# Side-chain swaps in a minibinder for a PIN domain protein

The target, a PIN domain-containing protein from Actinomycetes: MLIPIRLTDLLLRLAEAGTYRVLWSDEVLDEVERNLVGRFGLEPVRAKRRLTGMRSAFPDSGVTGYEPLIPAMTNDPKDRHVLAAAAHANAAVIVTANLKDFPVSALEPYRIEAVHPDDFLLDQLDLFPAATLRCLREQVSALERPPETLSEFLERFERTVPGFSKESRRLLDHR

The starting minibinder, 75 residues long: MAVGVDPLPGTKEPLAKVKAFAEDHDSHKRYGASPAAHERAKALLKAYQKAESNLEKRRIGKEMARIYNKYIAKN

Predicted starting complex, target first:
Amino acid sequence: MLIPIRLTDLLLRLAEAGTYRVLWSDEVLDEVERNLVGRFGLEPVRAKRRLTGMRSAFPDSGVTGYEPLIPAMTNDPKDRHVLAAAAHANAAVIVTANLKDFPVSALEPYRIEAVHPDDFLLDQLDLFPAATLRCLREQVSALERPPETLSEFLERFERTVPGFSKESRRLLDHR
Amino acid sequence: MAVGVDPLPGTKEPLAKVKAFAEDHDSHKRYGASPAAHERAKALLKAYQKAESNLEKRRIGKEMARIYNKYIAKN
């Protein structure tokens, strides 16, 4: 299941900036689309437009051909398609808030690590501080309904990624 | 979301510069790096080239990026 809209937006901005390579399957994107409508109340046309934009911006991110691997996966049954796609594409990391759905024993045969979004973003900030802070500032500046200050944005973002939000505030306060 | 992470994003320039740092006999003079930092860079480059999985490359690449940020990107 995908993470909150603010988190997903930042992750995609970072991928566009080249700090990491995002990968997904059509099954994952369909789940994202359903959640945008069902949980976040986006109109179906707008949810579809968002997913179409994601596919266009990242034409090489789609993973196909993983379905035969699904029966061999030993993690939570509902998430086996995620692990199968990651294994098929030789992904290094699965970013998820539900770490218990991806136990180490299920991931180890494929040399994949499950990483919480907070830890993933902290890694991005450590490795690419200028690019990560730039992406964050651009995300905040794009908010129009209502506009938010960086401080207000990070206060809300803290619920999802507390370590990243705290560290970002610290770095931006240092001149 | 499944994330395929390039082992060292933006790798062409940073990797080449970490390689040059590791192979430079005078790294301590050029970059102000200790002999220990220079030997660490050499060991990391060797391990990166031998790594067989993208997870291992990512772990090593994170260490290499820290050297890049500390010694190379500032110069």

The target site includes strand residues Arg21 to Leu23 and Ala92 to Thr96, a stretch from Arg111 to Glu113, and a helical surface bearing Asp123, Asp126 and Leu127. All structures and binding changes here are computed predictions rather than laboratory observations.

## 1. Position 65

What does valine in place of Ala65 do? It is predicted to improve binding and is carried forward. The starting design has no reliable pose to compare, but Val65, in binder helix 4, rests against target Leu127, suggesting a useful hydrophobic contact.

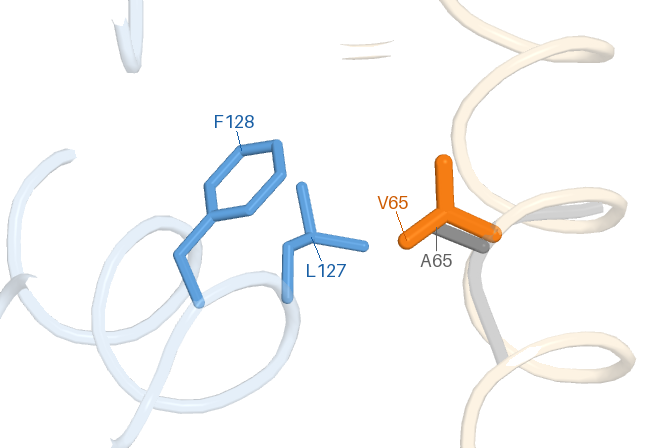
Valine in place of Ala65 near target Leu127 and Phe128, with the old side chain gray, the new one orange and target residues blue. Here and below, any dashes link polar atoms that lie close in one sampled model; the text counts only contacts that most of the models share.

## 2. Position 55

How does tyrosine in place of Leu55 fare? Predicted affinity falls sharply against the best design so far. Leu55, in helix 4, nestles against target Ala92, Arg111, Ile112 and Glu113, whereas the mutant cannot be placed reliably. A rigid ring may fit poorly here, and leucine stays.

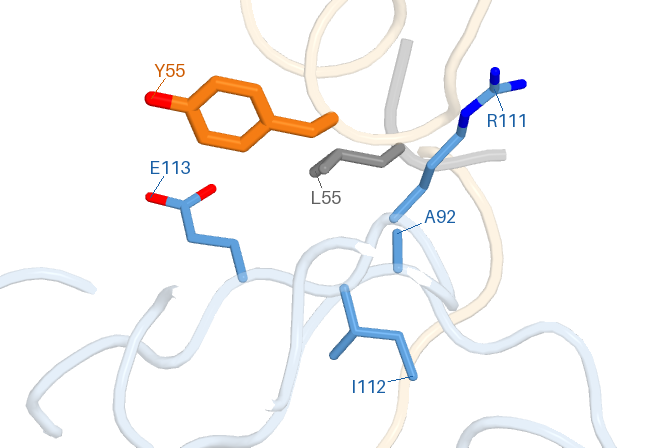
Tyrosine in place of Leu55, with target Ala92, Arg111, Ile112 and Glu113.

## 3. Positions 9 and 11

What follows from alanine in place of Pro9 and methionine in place of Thr11? Predicted binding is greatly improved, and both helix 1 swaps are kept. Pro9 touched target Tyr20 and Arg21, while Ala9 retains Arg21. Thr11 lay against target Phe128, while Met11 only grazes it and Leu127.

Elsewhere, binder Val3 and Asp6 gain backbone hydrogen bonds to target Val95 and Arg21 respectively, although binder Gly10 loses its bond to target Gly18. Removing proline may free the backbone to pair with the target's strands, but neither swap is tested alone.

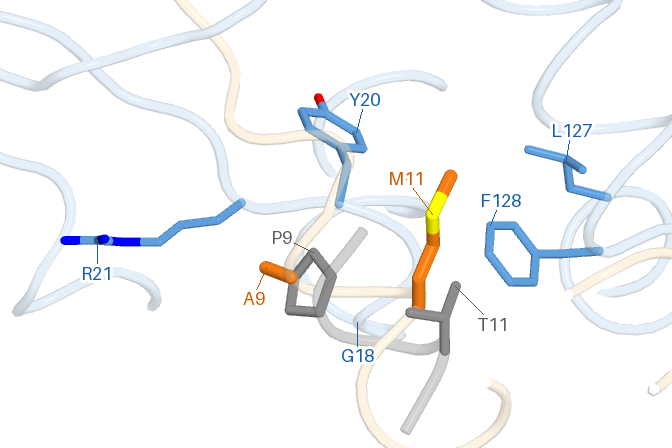
Alanine in place of Pro9 and methionine in place of Thr11, with target Tyr20, Arg21, Leu127 and Phe128.

## 4. Position 69

What about leucine in place of Asn69? This helix 4 swap is expected to help and is retained. Asparagine hydrogen-bonded to the backbone of target Leu127; leucine instead lies against Leu127 and Pro129. Covering these nonpolar residues plausibly outweighs the lost bond. Binder Ala9 also regains target Tyr20.

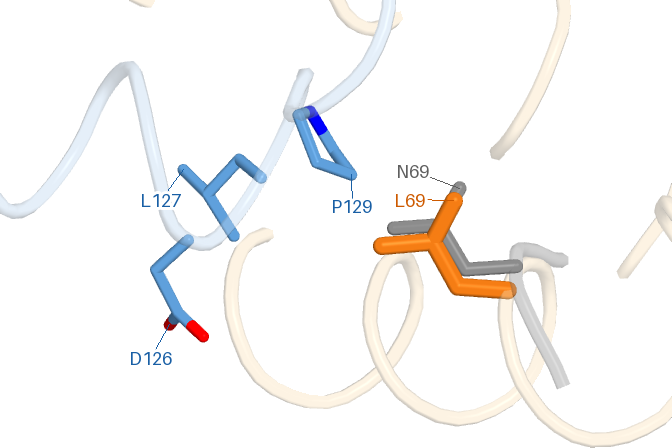
Leucine in place of Asn69, with target Asp126, Leu127 and Pro129.

## 5. Position 10

What happens with phenylalanine in place of Gly10? It is predicted to be very damaging and is dropped. Gly10, in helix 1, skims target Gly18, Thr19, Tyr20 and Phe128. The mutant has no dependable pose, perhaps because a ring finds no room there.

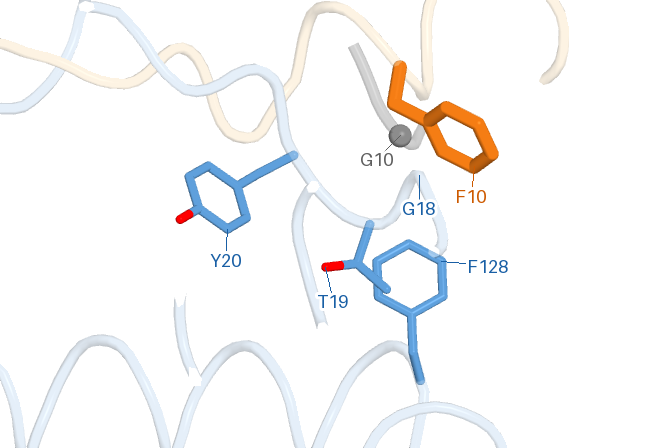
Phenylalanine in place of Gly10, with target Gly18, Thr19, Tyr20 and Phe128.

## 6. Positions 54 and 55

What do glycines in place of Asn54 and Leu55 do? They are predicted to impair binding severely, so neither is kept. Asn54 hydrogen-bonded to the backbone of target Asn90, and Leu55 met target Arg111 and Glu113. The glycines merely brush target Ala92. Lost contacts and a floppier helix 4 could both contribute.

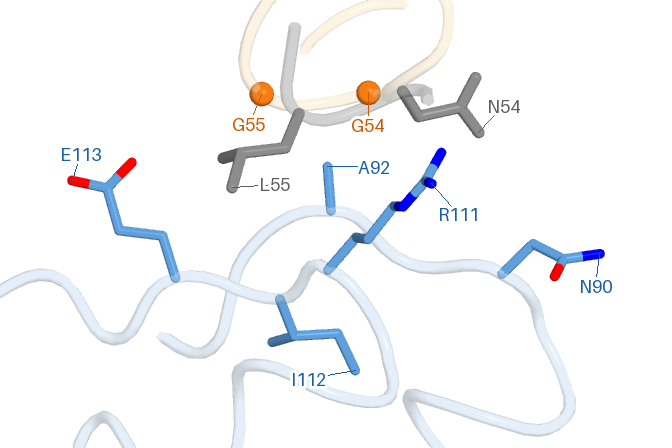
Glycines in place of Asn54 and Leu55, with target Asn90, Ala92, Arg111 and Glu113.

## 7. Position 55

How does phenylalanine in place of Leu55 compare? Predicted binding is reduced, and leucine remains. Both side chains touch target Arg111 and Glu113, so the contacts alone do not explain the difference.

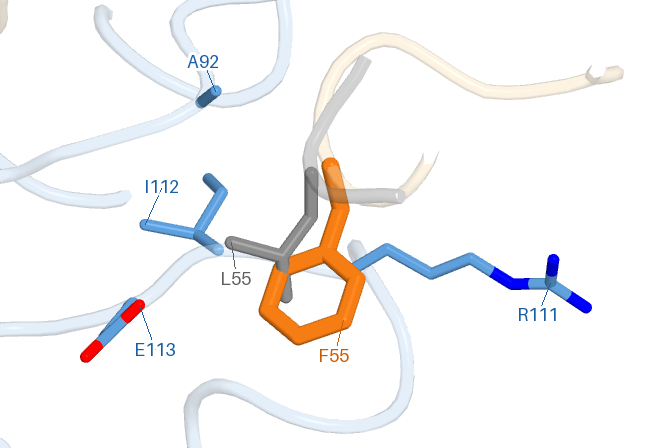
Phenylalanine in place of Leu55, with target Arg111 and Glu113.

## 8. Positions 2 and 62

What comes of leucine in place of Ala2 with alanine in place of Lys62? Predicted affinity falls steeply, and the pair is discarded. Ala2, in a binder loop, sat against target Val82 and Phe102. Lys62, in helix 4, formed a salt bridge with target Asp123 and touched Leu127. The mutant lacks a trustworthy pose; crowding, lost charge or both could be responsible.

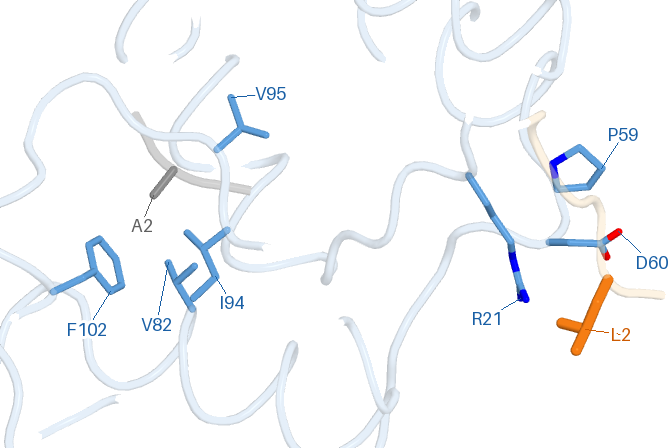
Leucine in place of Ala2, laid onto the earlier design's pose, with target Val82 and Phe102.

## 9. Position 10

What is the effect of tyrosine in place of Gly10? It is expected to hurt badly, so glycine stays. The light contact around target Thr19 and Tyr20 gives way to an uncertain pose. As with phenylalanine, the ring may be too bulky, or the backbone may need glycine's flexibility.

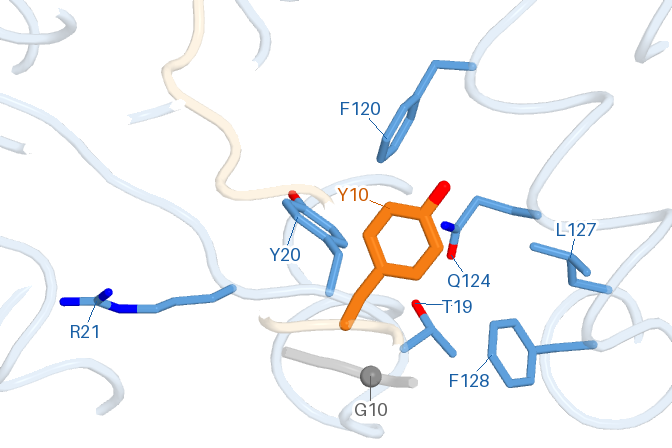
Tyrosine in place of Gly10, with target Thr19, Tyr20 and Phe128.

## 10. Position 6

How does threonine in place of Asp6 perform? Predicted binding is greatly reduced, and aspartate is kept. Asp6, in the binder's strand, pairs with target Arg21 backbone to backbone, while the mutant has no reliable placement. Threonine could make that bond too, so the contact leaves the loss unexplained, though negative charge near the arginine might matter.

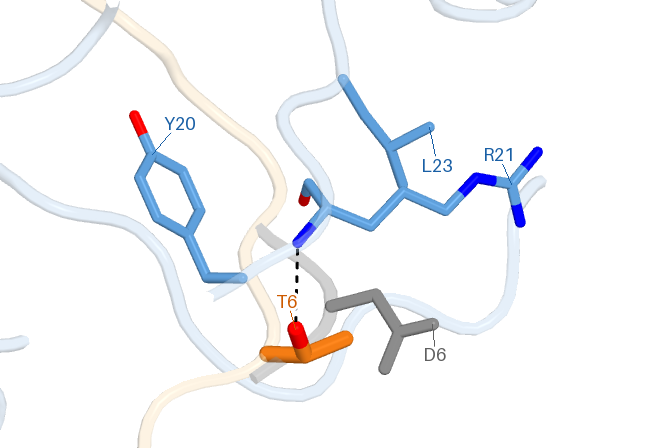
Threonine in place of Asp6, with target Tyr20, Arg21 and Leu23.

## 11. Position 62

What does histidine in place of Lys62 change? It is predicted to impair binding strongly and is set aside. Histidine still touches target Asp123 and Leu127, but the salt bridge disappears, and binder Leu69 loses target Pro129. Shorter and mostly neutral, histidine is probably a poor partner for the aspartate.

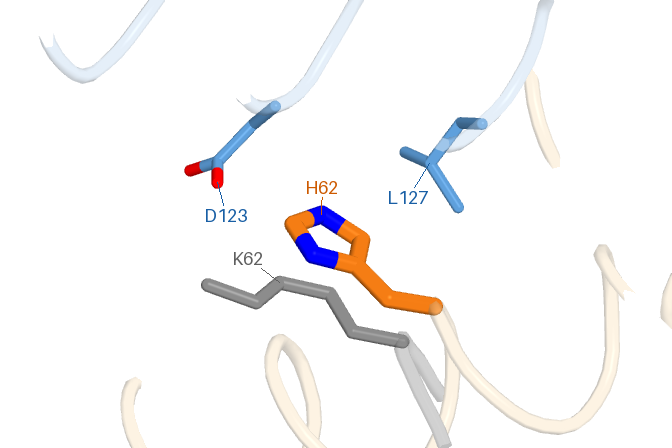
Histidine in place of Lys62, with target Asp123 and Leu127.

## 12. Positions 55 and 58

What about alanine in place of Leu55 with lysine in place of Arg58? The combination is predicted to be highly damaging and is dropped. Leu55 contacted target Arg111 and Glu113, while Arg58, a helical turn along, touched target Val93 and formed salt bridges with Glu113 and Asp123. The mutant's pose is uncertain, and either shortened side chain could be the cause.

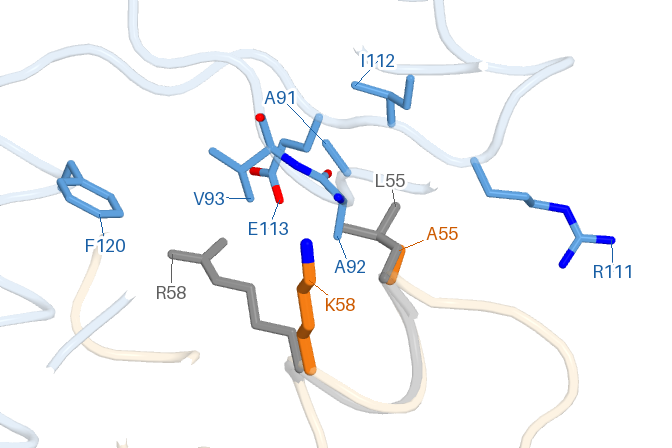
Alanine in place of Leu55 and lysine in place of Arg58, laid onto the earlier design's pose, with target Val93, Arg111 and Glu113.

## 13. Position 5

What results from tryptophan in place of Val5? Predicted affinity falls a long way, so valine stays. From the binder's strand, Val5 tucks among target Tyr20, Val93, Val95 and Phe120, with backbone hydrogen bonds to Ala92 and Val93. Tryptophan lies against target Arg21 and Leu23 instead, and binder Met1 and Ala2 lose packing. The ring seems too large for valine's niche.

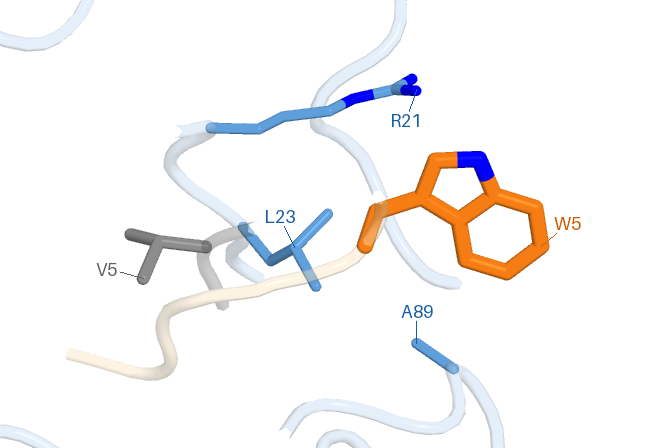
Tryptophan in place of Val5, the old binder laid onto the new pose, with target Arg21 and Leu23.

## 14. Position 62

How does methionine in place of Lys62 fare? It is expected to hurt greatly, and lysine remains. Methionine reaches target Asp123 and Leu127 but cannot form lysine's salt bridge, and a new bridge from binder Arg59 to target Glu113 does not compensate. Together with histidine, this suggests that positive charge matters here.

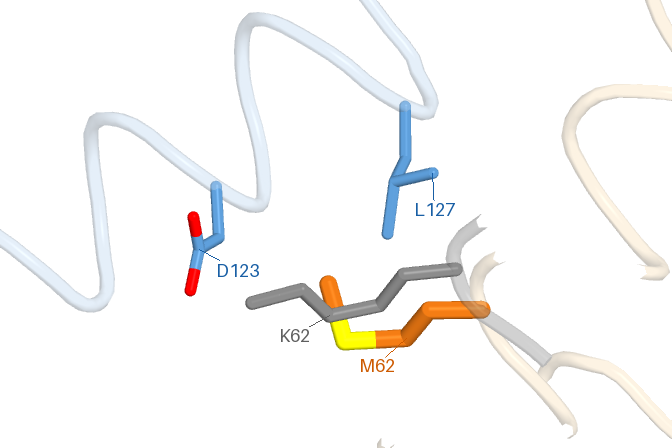
Methionine in place of Lys62, with target Asp123 and Leu127.

## 15. Position 53

What happens with tyrosine in place of Ser53? Predicted binding is sharply reduced, and the swap is discarded. Either residue touches target Arg111 from this binder loop, but binder Ala9 loses target Tyr20 and Arg21. Local contacts offer no explanation; the added bulk may shift the whole binder.

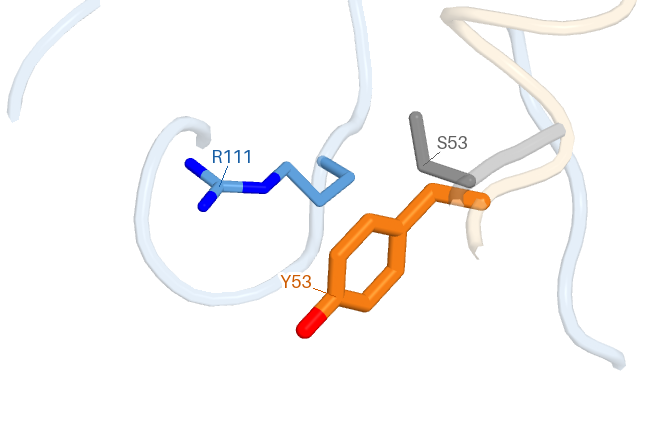
Tyrosine in place of Ser53, with target Arg111.

## 16. Position 58

What does tyrosine in place of Arg58 do? It is predicted to be advantageous and joins the best design so far. Tyrosine keeps the contact with target Val93 and trades salt bridges to Glu113 and Asp123 for a hydrogen bond to Asp123. Binder Arg59 now bridges to target Glu113, and binder Leu55 reaches target Ile112. A ring with a polar tip may suit this partly nonpolar, partly acidic surface.

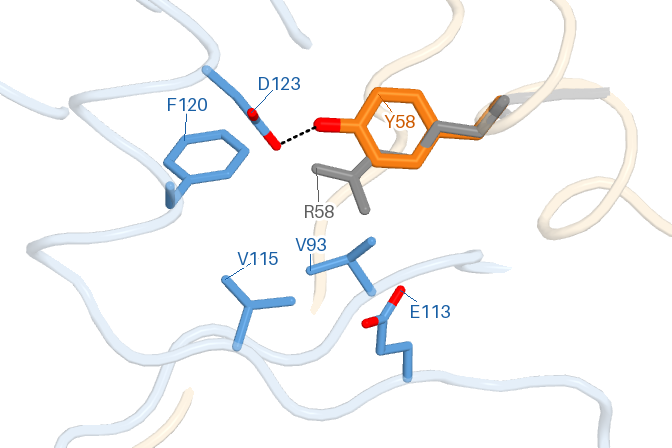
Tyrosine in place of Arg58, with target Val93, Glu113 and Asp123.

## 17. Position 55

How does lysine in place of Leu55 compare? It is predicted to be tolerated, with no clear gain, so leucine stays. Lysine keeps target Arg111 and Glu113 but loses Ile112, and binder Arg59 loses its salt bridge. Its flexible hydrocarbon stem may stand in for leucine better than the rings did.

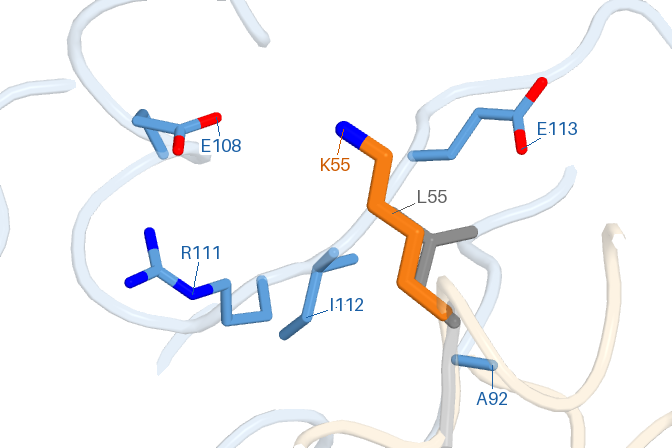
Lysine in place of Leu55, with target Arg111, Ile112 and Glu113.

## 18. Positions 3 and 69

What follows from leucine in place of Val3 with asparagine in place of Leu69? Predicted binding is essentially unchanged, and neither is adopted. In the binder's strand, Leu3 keeps the backbone bond to target Val95 but contacts Val22 instead of Trp24. Asn69 exchanges packing against target Leu127 and Pro129 for a hydrogen bond to Leu127's backbone. Since Leu69 was favored earlier, the swaps may offset each other.

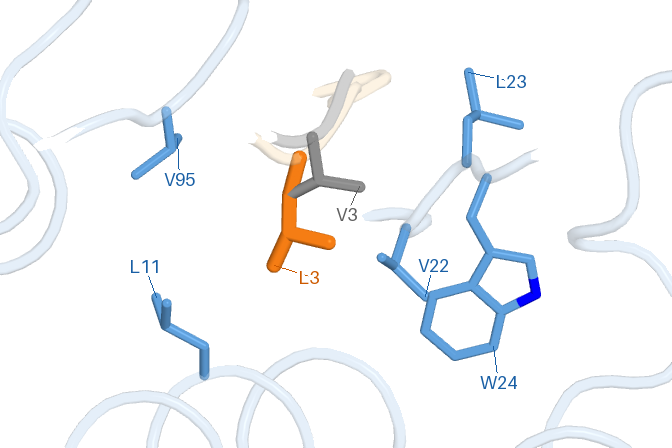
Leucine in place of Val3, with target Val22, Trp24 and Val95.

## What this target wants

The best design overall is mutant 16, which carries Ala9, Met11, Tyr58, Val65 and Leu69 and is predicted to bind far better than the start: MAVGVDPLAGMKEPLAKVKAFAEDHDSHKRYGASPAAHERAKALLKAYQKAESNLEKYRIGKEMVRIYLKYIAKN

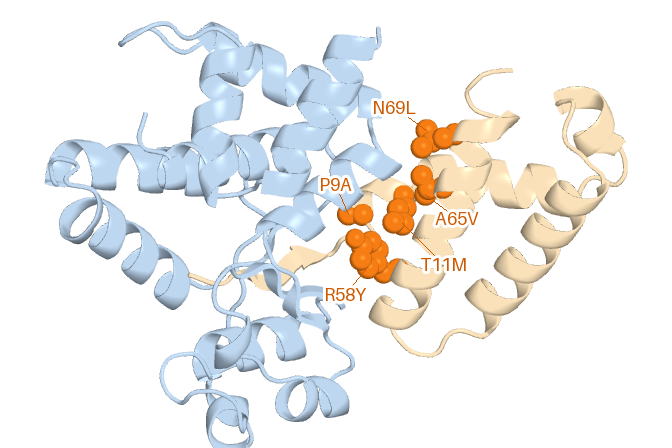
The final complex, with the target pale blue, the binder pale orange and side chains that differ from the start as orange spheres.

The predictions favor a binder strand, Val3 to Asp6, whose backbone pairs with the target's strands. It does best with compact valine at 5 and aspartate at 6, followed by Gly10 flanked by the jointly introduced Ala9 and Met11.

Along binder helix 4, they favor leucine or flexible lysine at 55, tyrosine at 58 and positively charged lysine at 62, the latter two engaging target Asp123. Nonpolar side chains at 65 and 69 cover target Leu127.

They argue against aromatic rings at binder positions 5, 10, 53 and 55, threonine at 6 and loss of the charge at 62. Stripping the side chains from 54 and 55 together is also predicted to be costly.